# Shaping a nanobody against NrdH-redoxin

A phenylalanine sits on a helix of NrdH-redoxin from Bacillales, amid a patch of aromatic and aliphatic side chains edged by glutamates. This patch is the site of the nanobody studied here.

Target sequence: MHKIILYTQPDCPPCEYSKLFLQEHGFDFEIKDIQKDPIAKKELIKKYQSFSTPTFIIDDSVIYGFDLEKITTALNIEV

Starting nanobody: QVQLVESGGGSVQAGGSLRLSCAASGRTSSIAIMAWFRQAPGKERENVAVIYLKYGFTYYAESVKGRFTISRDNAKNTVYLQMNSLKPEDTAVYYCAALARPEGSTSPRNLKLYWGQGTQVTVSS

Predicted starting complex, target first:
């Protein structure tokens, strides 16, 4: 099983698509909203060097945006 | 299980337009997402556009947002990439991809990413 963290913010259609993708395909994940949680925002920028949402943390992989190839690779989906 | 064939590539002057097509065949009802990728020489392959077929939701890379549009034709199991205001930096092999459930799978996590062979786009200055 993968450890998945999805960084999101309000008014972010790709963030909603990302949640839907994970939910529809049965993946468990944690959501961190960078507008409601300043600690999450600092973590995204400082730890993961990301300035955008969605950002996927899948195990040890950091994936910027909805990059289908990188997301499926990190989830061990056959490519 | 799923075969993808791209077409519509070619050479065009900067500022021009091209429309790429990707025809899906085989088990097309198992496809959840279709996407376009591109790979320029010496660069990593990058996701350019995505369409979530059930909902029609789209995603674009920042480098193409406002210039490229992904769309679909359900009657033909075909997706398109309309590329406007082309720049020399858009020169690449463009690949169609489809995320689908393999034959015999009942698990929602059992997915496979299928790839086309690619079509060359060349934009001259």
């Amino acid at each position: 099983m993968h450890k998945i963290i999805l960084y999101t913010q309000p008014d972010c259609p790709p963030c909603e698509y990302s949640k839907l993708f994970l939910q529809e395909h049965g993946f468990d994940f944690e959501i961190k909203d960078i507008q409601k949680d300043p600690i999450a925002k600092k973590e995204l920028i400082k730890k993961y060097q990301s300035f955008s949402t969605p950002t996927f943390i899948i195990d040890d992989s950091v994936i910027y945006g909805f990059d289908l190839e990188k997301i499926t690779t990190a989830l061990n989906i056959e490519v | 299980q799923v075969q993808l064939v791209e077409s519509g590539g070619g050479s065009v002057q900067a500022g021009g337009s091209l429309r790429l097509s990707c025809a899906a065949s085989g088990r097309t009802s198992s496809i959840a997402i279709m996407a376009w990728f591109r790979q320029a020489p010496g660069k990593e392959r990058e996701n350019v556009a995505v369409i979530y077929l059930k909902y029609g939701f789209t995603y674009y890379a920042e480098s193409v947002k406002g210039r490229f549009t992904i769309s679909r034709d359900n009657a033909k199991n075909t997706v398109y990439l309309q590329m406007n205001s082309l720049k020399p930096e858009d020169t690449a092999v463009y690949y169609c991809a489809a995320l689908a459930r393999p034959e015999g799978s009942t698990s929602p996590r059992n997915l496979k990413l299928y790839w086309g062979q690619g079509t060359q786009v060349t934009v001259s200055s």

Residues are numbered sequentially along each chain, not by an antibody scheme. Every structure and binding verdict here comes from computation, not experiment.

At the start, the binder's CDR1 and CDR2 cover the target's Tyr17, Phe21 and Phe66, while CDR3 runs past target His25 to the chain's end. Each mutant is made from, and compared with, the best design so far, called the parent.

## Isoleucine 33 to aspartate, tyrosine 52 to glutamine, tyrosine 59 to asparagine

How would binding shift with these three replacements? It would likely weaken.

In the parent, binder Ile33 and Tyr52 touch target Phe21, and binder Tyr59 lies against target Phe66. The mutant yields no reliable pose. Making three positions more polar may strip cover from the aromatic patch, but none can be blamed alone.

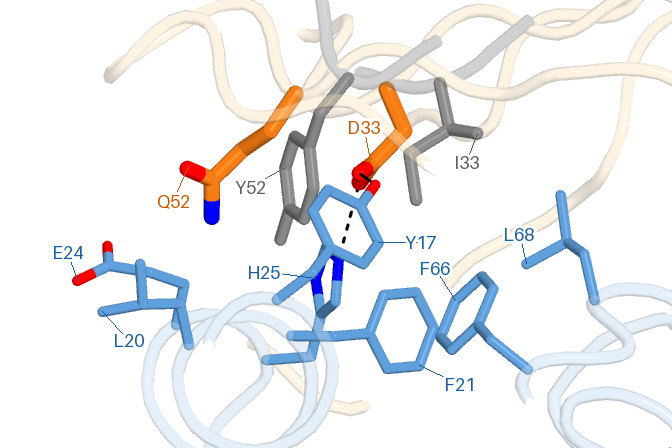
Tyrosine 52 to glutamine and isoleucine 33 to aspartate near target Phe21 and Leu68, with old side chains gray, new ones orange and target residues blue. These views use one predicted model apiece and draw its polar contacts as dashes; the description keeps to bonds found in a majority of the models.

## Tyrosine 59 to histidine

Does histidine at this CDR2 position improve affinity? No, predicted affinity is steady.

Tyr59 touches target Pro14 and Phe66 and hydrogen-bonds to the Phe66 backbone. Histidine keeps the Phe66 packing and instead touches and hydrogen-bonds to target Tyr17, while some CDR3 packing slips. Gains and losses seem to cancel.

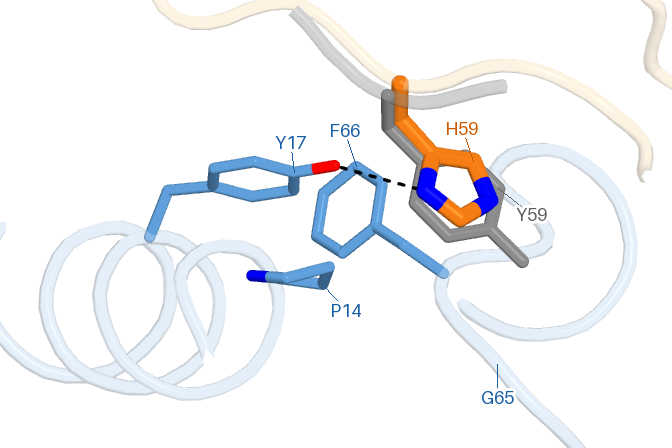
Tyrosine 59 to histidine, with target Pro14, Tyr17 and Phe66.

## Leucine 111 to tyrosine

If the binder carried tyrosine here in CDR3, would binding get stronger? No, it is predicted to weaken.

Leu111 nestles against target His25 and Ile77. The mutant cannot be placed with confidence, but a long, rigid ring may fit poorly where the leucine sits.

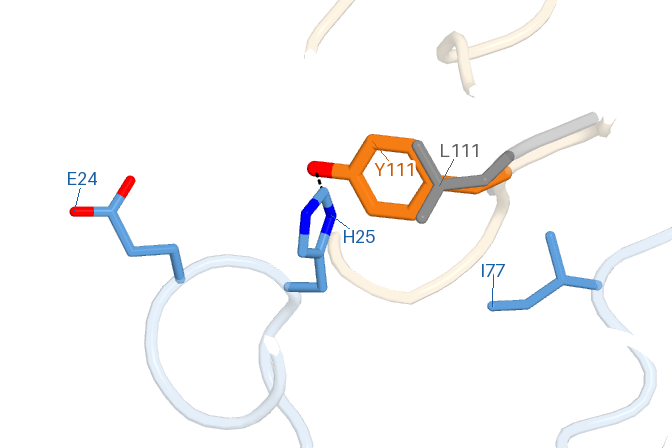
Leucine 111 to tyrosine, with target Glu24, His25 and Ile77.

## Tyrosine 52 to isoleucine

Is this CDR2 mutant expected to keep, gain or lose binding? It is likely to keep it.

Tyr52 rests on target Phe21, whereas isoleucine rests on target Tyr17. One hydrophobic contact apparently substitutes for another.

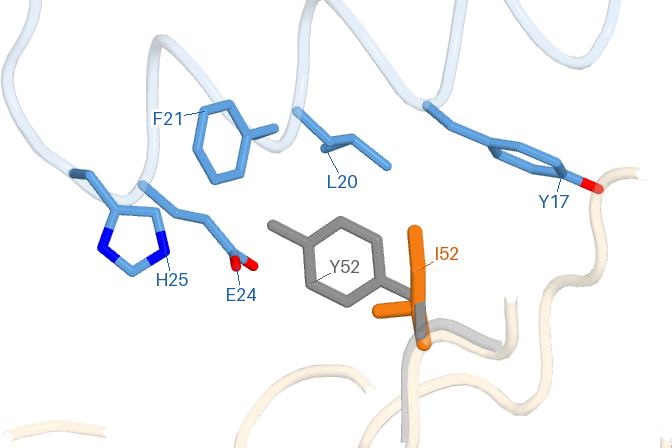
Tyrosine 52 to isoleucine, with target Tyr17, Phe21 and His25.

## Lysine 112 to arginine

Is this CDR3 mutant a stronger binder than the parent, or a weaker one? Neither, as it is predicted to bind equivalently.

Lys112 forms a salt bridge with target Glu78. Arginine still touches that glutamate but loses the bridge, which suggests that this particular pairing contributes little.

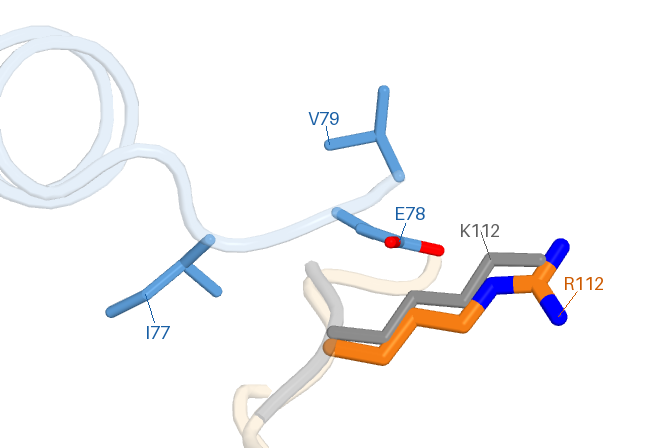
Lysine 112 to arginine, with target Ile77, Glu78 and Val79.

## Tyrosine 59 to isoleucine

How would binding shift with isoleucine at position 59? It would probably strengthen.

Isoleucine gives up tyrosine's hydrogen bond to the target Phe66 backbone and packs against both Tyr17 and Phe66. Histidine reaches the same two rings without a gain, so a nonpolar side chain seems to suit them better. This mutant becomes the parent.

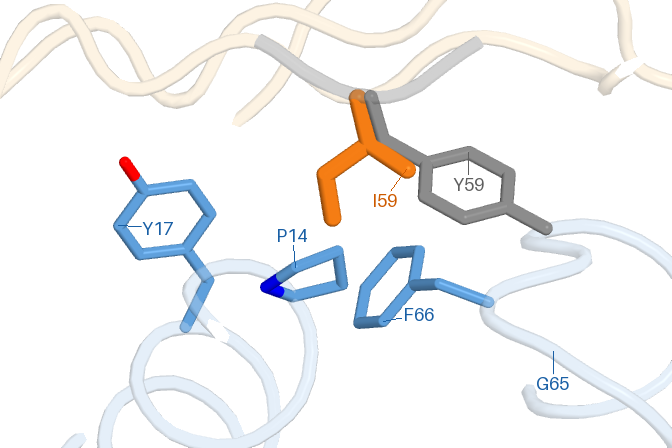
Tyrosine 59 to isoleucine, with target Pro14, Tyr17 and Phe66.

## Tyrosine 52 to leucine

Does leucine at position 52 improve affinity? No, predicted affinity drops.

In the new parent, Tyr52 touches target Phe21 and also hydrogen-bonds to target His25. Leucine loses both and meets target Tyr17. The earlier isoleucine makes a similar swap without penalty, but in a parent lacking that hydrogen bond, which may explain the difference.

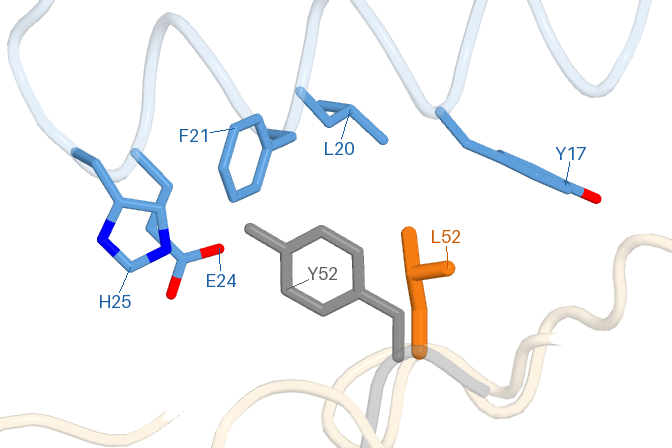
Tyrosine 52 to leucine, with target Tyr17, Phe21 and His25.

## Tyrosine 52 to phenylalanine

If the binder carried phenylalanine there, would binding get stronger? Yes, it is predicted to get much stronger.

Removing the hydroxyl costs the hydrogen bond to target His25, but the ring now touches three target aromatics: Tyr17, Phe21 and Phe66. A fully nonpolar ring plausibly settles among them better than tyrosine and spans more than leucine or isoleucine. Phe52 joins Ile59 in the parent.

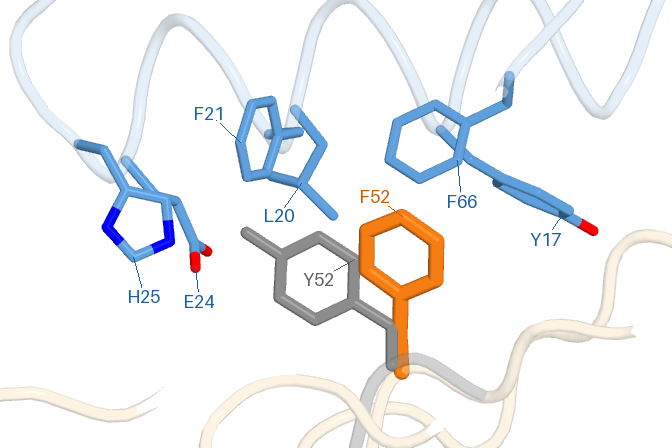
Tyrosine 52 to phenylalanine, with target Tyr17, Phe21, His25 and Phe66.

## Tyrosine 55 to lysine, isoleucine 59 to valine, leucine 111 to phenylalanine

Is this mutant expected to keep, gain or lose binding? It is likely to lose a great deal.

In the parent, Tyr55 touches target Leu20 and hydrogen-bonds to Glu24, Ile59 spans target Pro14, Tyr17 and Phe66, and Leu111 meets target His25 and Ile77. No dependable pose emerges, so the three effects cannot be separated, though position 111 again receives a ring.

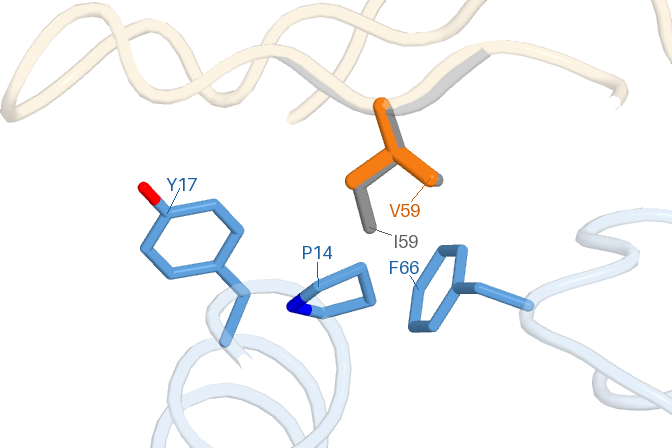
Isoleucine 59 to valine, laid onto the parent's pose, with target Pro14, Tyr17 and Phe66.

## Isoleucine 33 to aspartate

Does this CDR1 replacement alone make a stronger binder or a weaker one? Neither, according to the prediction.

Ile33 touches target Phe21 and Leu68. Aspartate keeps the Phe21 contact and hydrogen-bonds to target Tyr17 and His25, but binder Phe52 loses its packing on target Phe21 and Phe66. The new polar bonds appear only to repay that loss, and the parent stays unchanged.

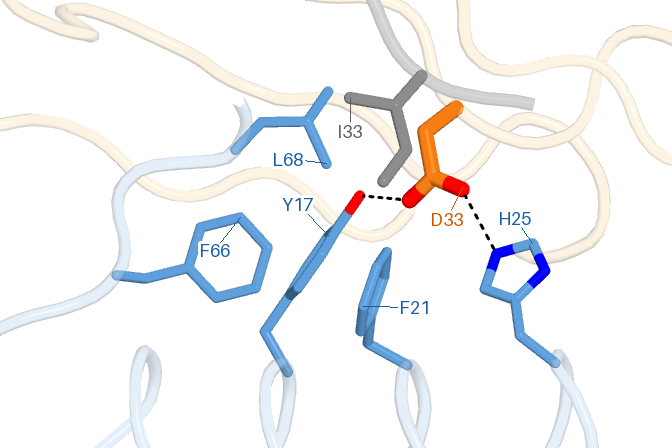
Isoleucine 33 to aspartate, with target Tyr17, Phe21, His25 and Leu68.

## Phenylalanine 52 to tyrosine, phenylalanine 57 to methionine, leucine 111 to asparagine

How would binding shift with this set? It would likely weaken sharply.

The parent's Phe52 sits among the target aromatics, Phe57 covers target Tyr17 and Leu20, and Leu111 touches target Ile77. The mutant's pose is uncertain. Restoring Tyr52 undoes a large predicted gain, but the other two replacements may also contribute.

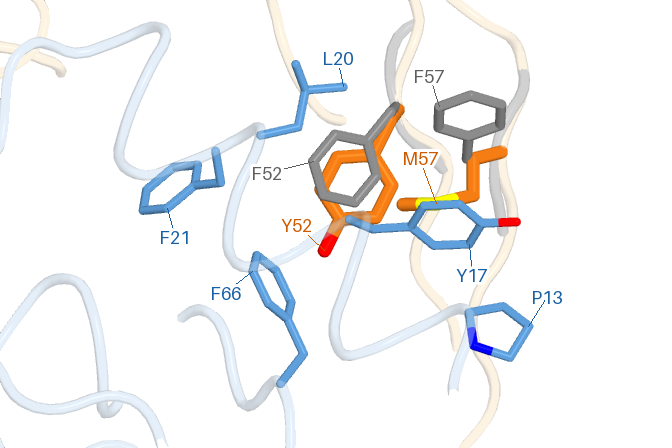
Phenylalanine 52 to tyrosine and phenylalanine 57 to methionine, laid onto the parent's pose, with target Tyr17, Leu20, Phe21 and Phe66.

## Leucine 111 to tryptophan

Does tryptophan at position 111 improve affinity? No, predicted affinity drops steeply.

Tryptophan keeps leucine's contact with target His25 and adds a backbone hydrogen bond to target Glu78, but loses Ile77. Nearby, binder Pro108 lets go of target His25 entirely. The bulky ring probably displaces the loop, consistent with the tyrosine result.

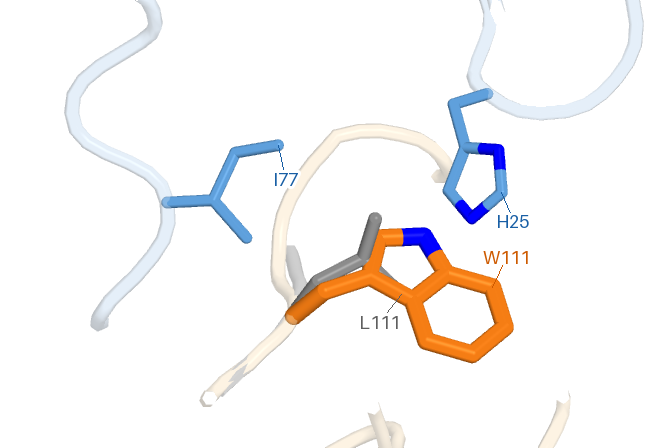
Leucine 111 to tryptophan, with target His25 and Ile77.

## Isoleucine 33 to aspartate, leucine 53 to valine, proline 102 to arginine

If the binder carried all three, would binding get stronger? Yes, it is predicted to strengthen.

Asp33 again hydrogen-bonds to target Tyr17 and His25, and this time binder Phe52 stays on target Phe21. Position 53 in CDR2 has no lasting target contact before or after. In CDR3, Arg102 forms a salt bridge with target Glu78, where proline makes no steady contact.

Since Asp33 alone is neutral, the gain seems to need at least one of the other replacements. The salt bridge is a plausible cause, but no mutant isolates it. All three pass into the parent.

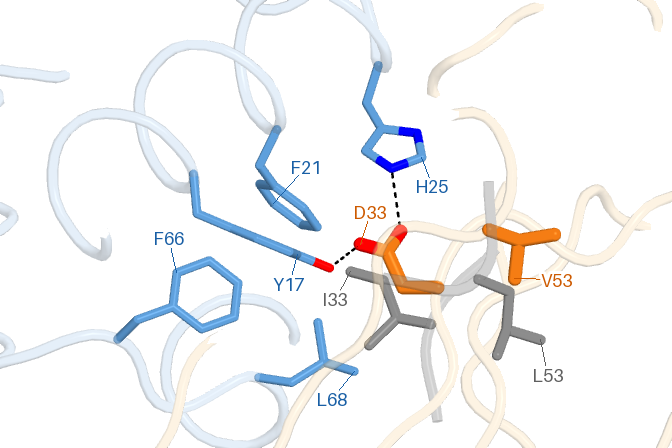
Isoleucine 33 to aspartate and leucine 53 to valine, with target Tyr17, Phe21 and His25.

## Arginine 109 to tyrosine

Is this CDR3 mutant expected to keep, gain or lose binding? It is likely to lose binding.

Arg109 lies against target Met1 and Phe27 and hydrogen-bonds to the Gly26 backbone. Tyrosine keeps the packing but bonds to the target His2 backbone instead. Binder Phe52, Phe57 and Pro108 each lose a contact, hinting that the new anchor shifts the wider interface.

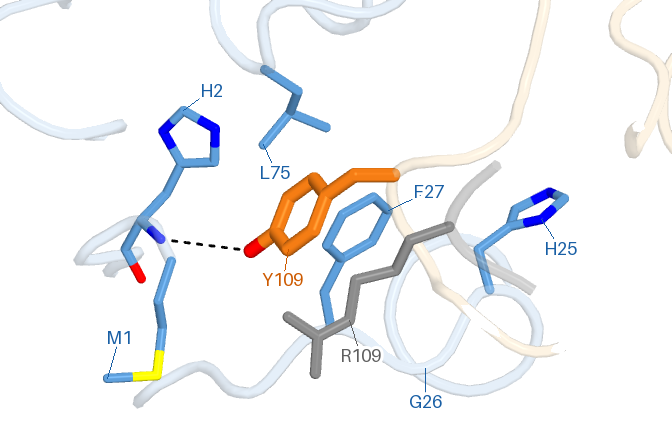
Arginine 109 to tyrosine, with target Met1, His2, Gly26 and Phe27.

## Valine 50 to threonine, lysine 54 to histidine, leucine 113 to tyrosine

Is this mutant a stronger binder or a weaker one? It is predicted to be far weaker.

The parent's Val50 touches target Tyr17 and Phe66, Lys54 pairs with target Glu24, and Leu113 fits against target Leu68, Glu69 and Val79. With no trustworthy pose, added polarity, lost charge and extra bulk all remain possible causes.

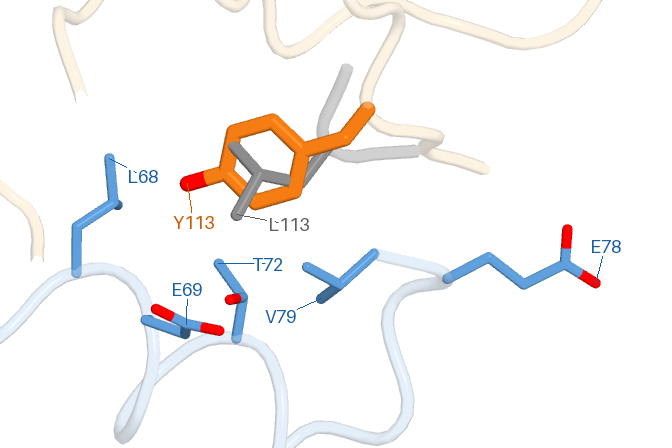
Leucine 113 to tyrosine, with target Leu68, Glu69, Thr72 and Val79.

## Aspartate 33 to tyrosine, valine 53 to leucine, isoleucine 59 to tyrosine

How would binding shift with these replacements? It would likely weaken.

Tyr33 keeps aspartate's links to target Phe21 and His25 but not Tyr17. Tyr59 regains its bond to the target Phe66 backbone and also leaves Tyr17, while position 53 still has no steady contact. Binder residues 50 to 52 lose Tyr17 contacts too. This retreat from one target residue may explain the decline, though no single replacement can be blamed.

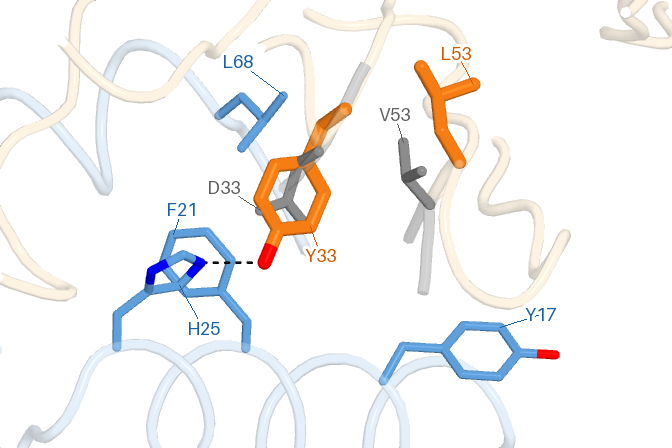
Aspartate 33 to tyrosine and valine 53 to leucine, with target Tyr17, Phe21 and His25.

## Leucine 113 to valine

Does valine at this CDR3 position improve affinity? No, predicted affinity drops.

Valine keeps the backbone hydrogen bond to target Glu78 and the contact with Val79, but trades Leu68 and Glu69 for Thr72. Binder Phe52 also slips off target Phe21. The shorter side chain probably lacks the reach to fill this space.

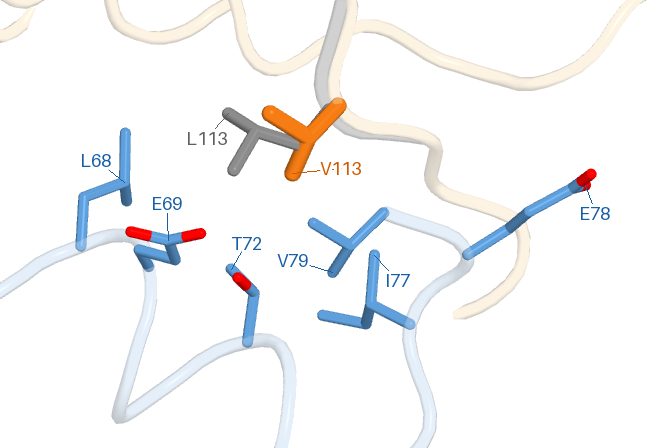
Leucine 113 to valine, with target Leu68, Glu69, Thr72 and Val79.

## What this target wants from a binder

The best design carries isoleucine 33 to aspartate, tyrosine 52 to phenylalanine, leucine 53 to valine, tyrosine 59 to isoleucine and proline 102 to arginine. Its modelled interface is confident, and it is predicted to bind far better than the starting nanobody.

Final sequence: QVQLVESGGGSVQAGGSLRLSCAASGRTSSIADMAWFRQAPGKERENVAVIFVKYGFTIYAESVKGRFTISRDNAKNTVYLQMNSLKPEDTAVYYCAALARREGSTSPRNLKLYWGQGTQVTVSS

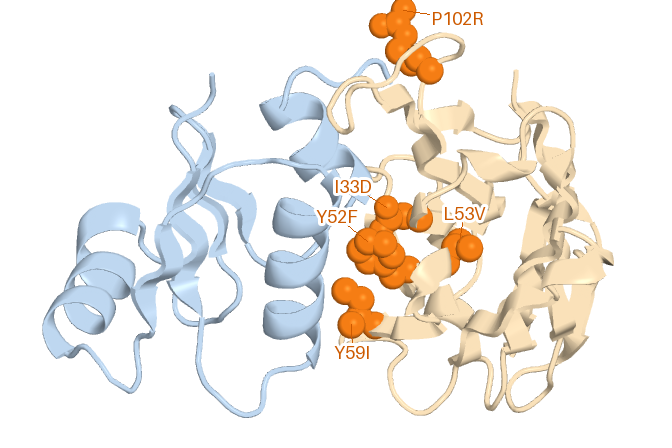
The final complex, with the target pale blue, the binder pale orange and side chains that differ from the start as orange spheres.

The predictions favor nonpolar CDR2 side chains on the target's aromatic patch. The clearest cases are binder Phe52, which ends up against target Tyr17, Leu20, Phe21 and Glu24, and binder Ile59, against target Pro14, Tyr17 and Phe66. Aspartate is tolerated at binder position 33, where target Tyr17 and His25 offer hydrogen bonds.

In CDR3, they favor leucine at 111 against target His25 and Ile77, leucine at 113 against target Leu68 and Val79, and arginine at 109 beside target Gly26. Binder Arg45, Lys54, Arg102 and Lys112 pair with the surrounding glutamates, although no single salt bridge is shown to be essential.

They argue against large rings at binder position 111, valine at 113, tyrosine at 109 and leucine at 52. At positions 52 and 59, they prefer close nonpolar packing to tyrosine, even at the cost of a hydrogen bond.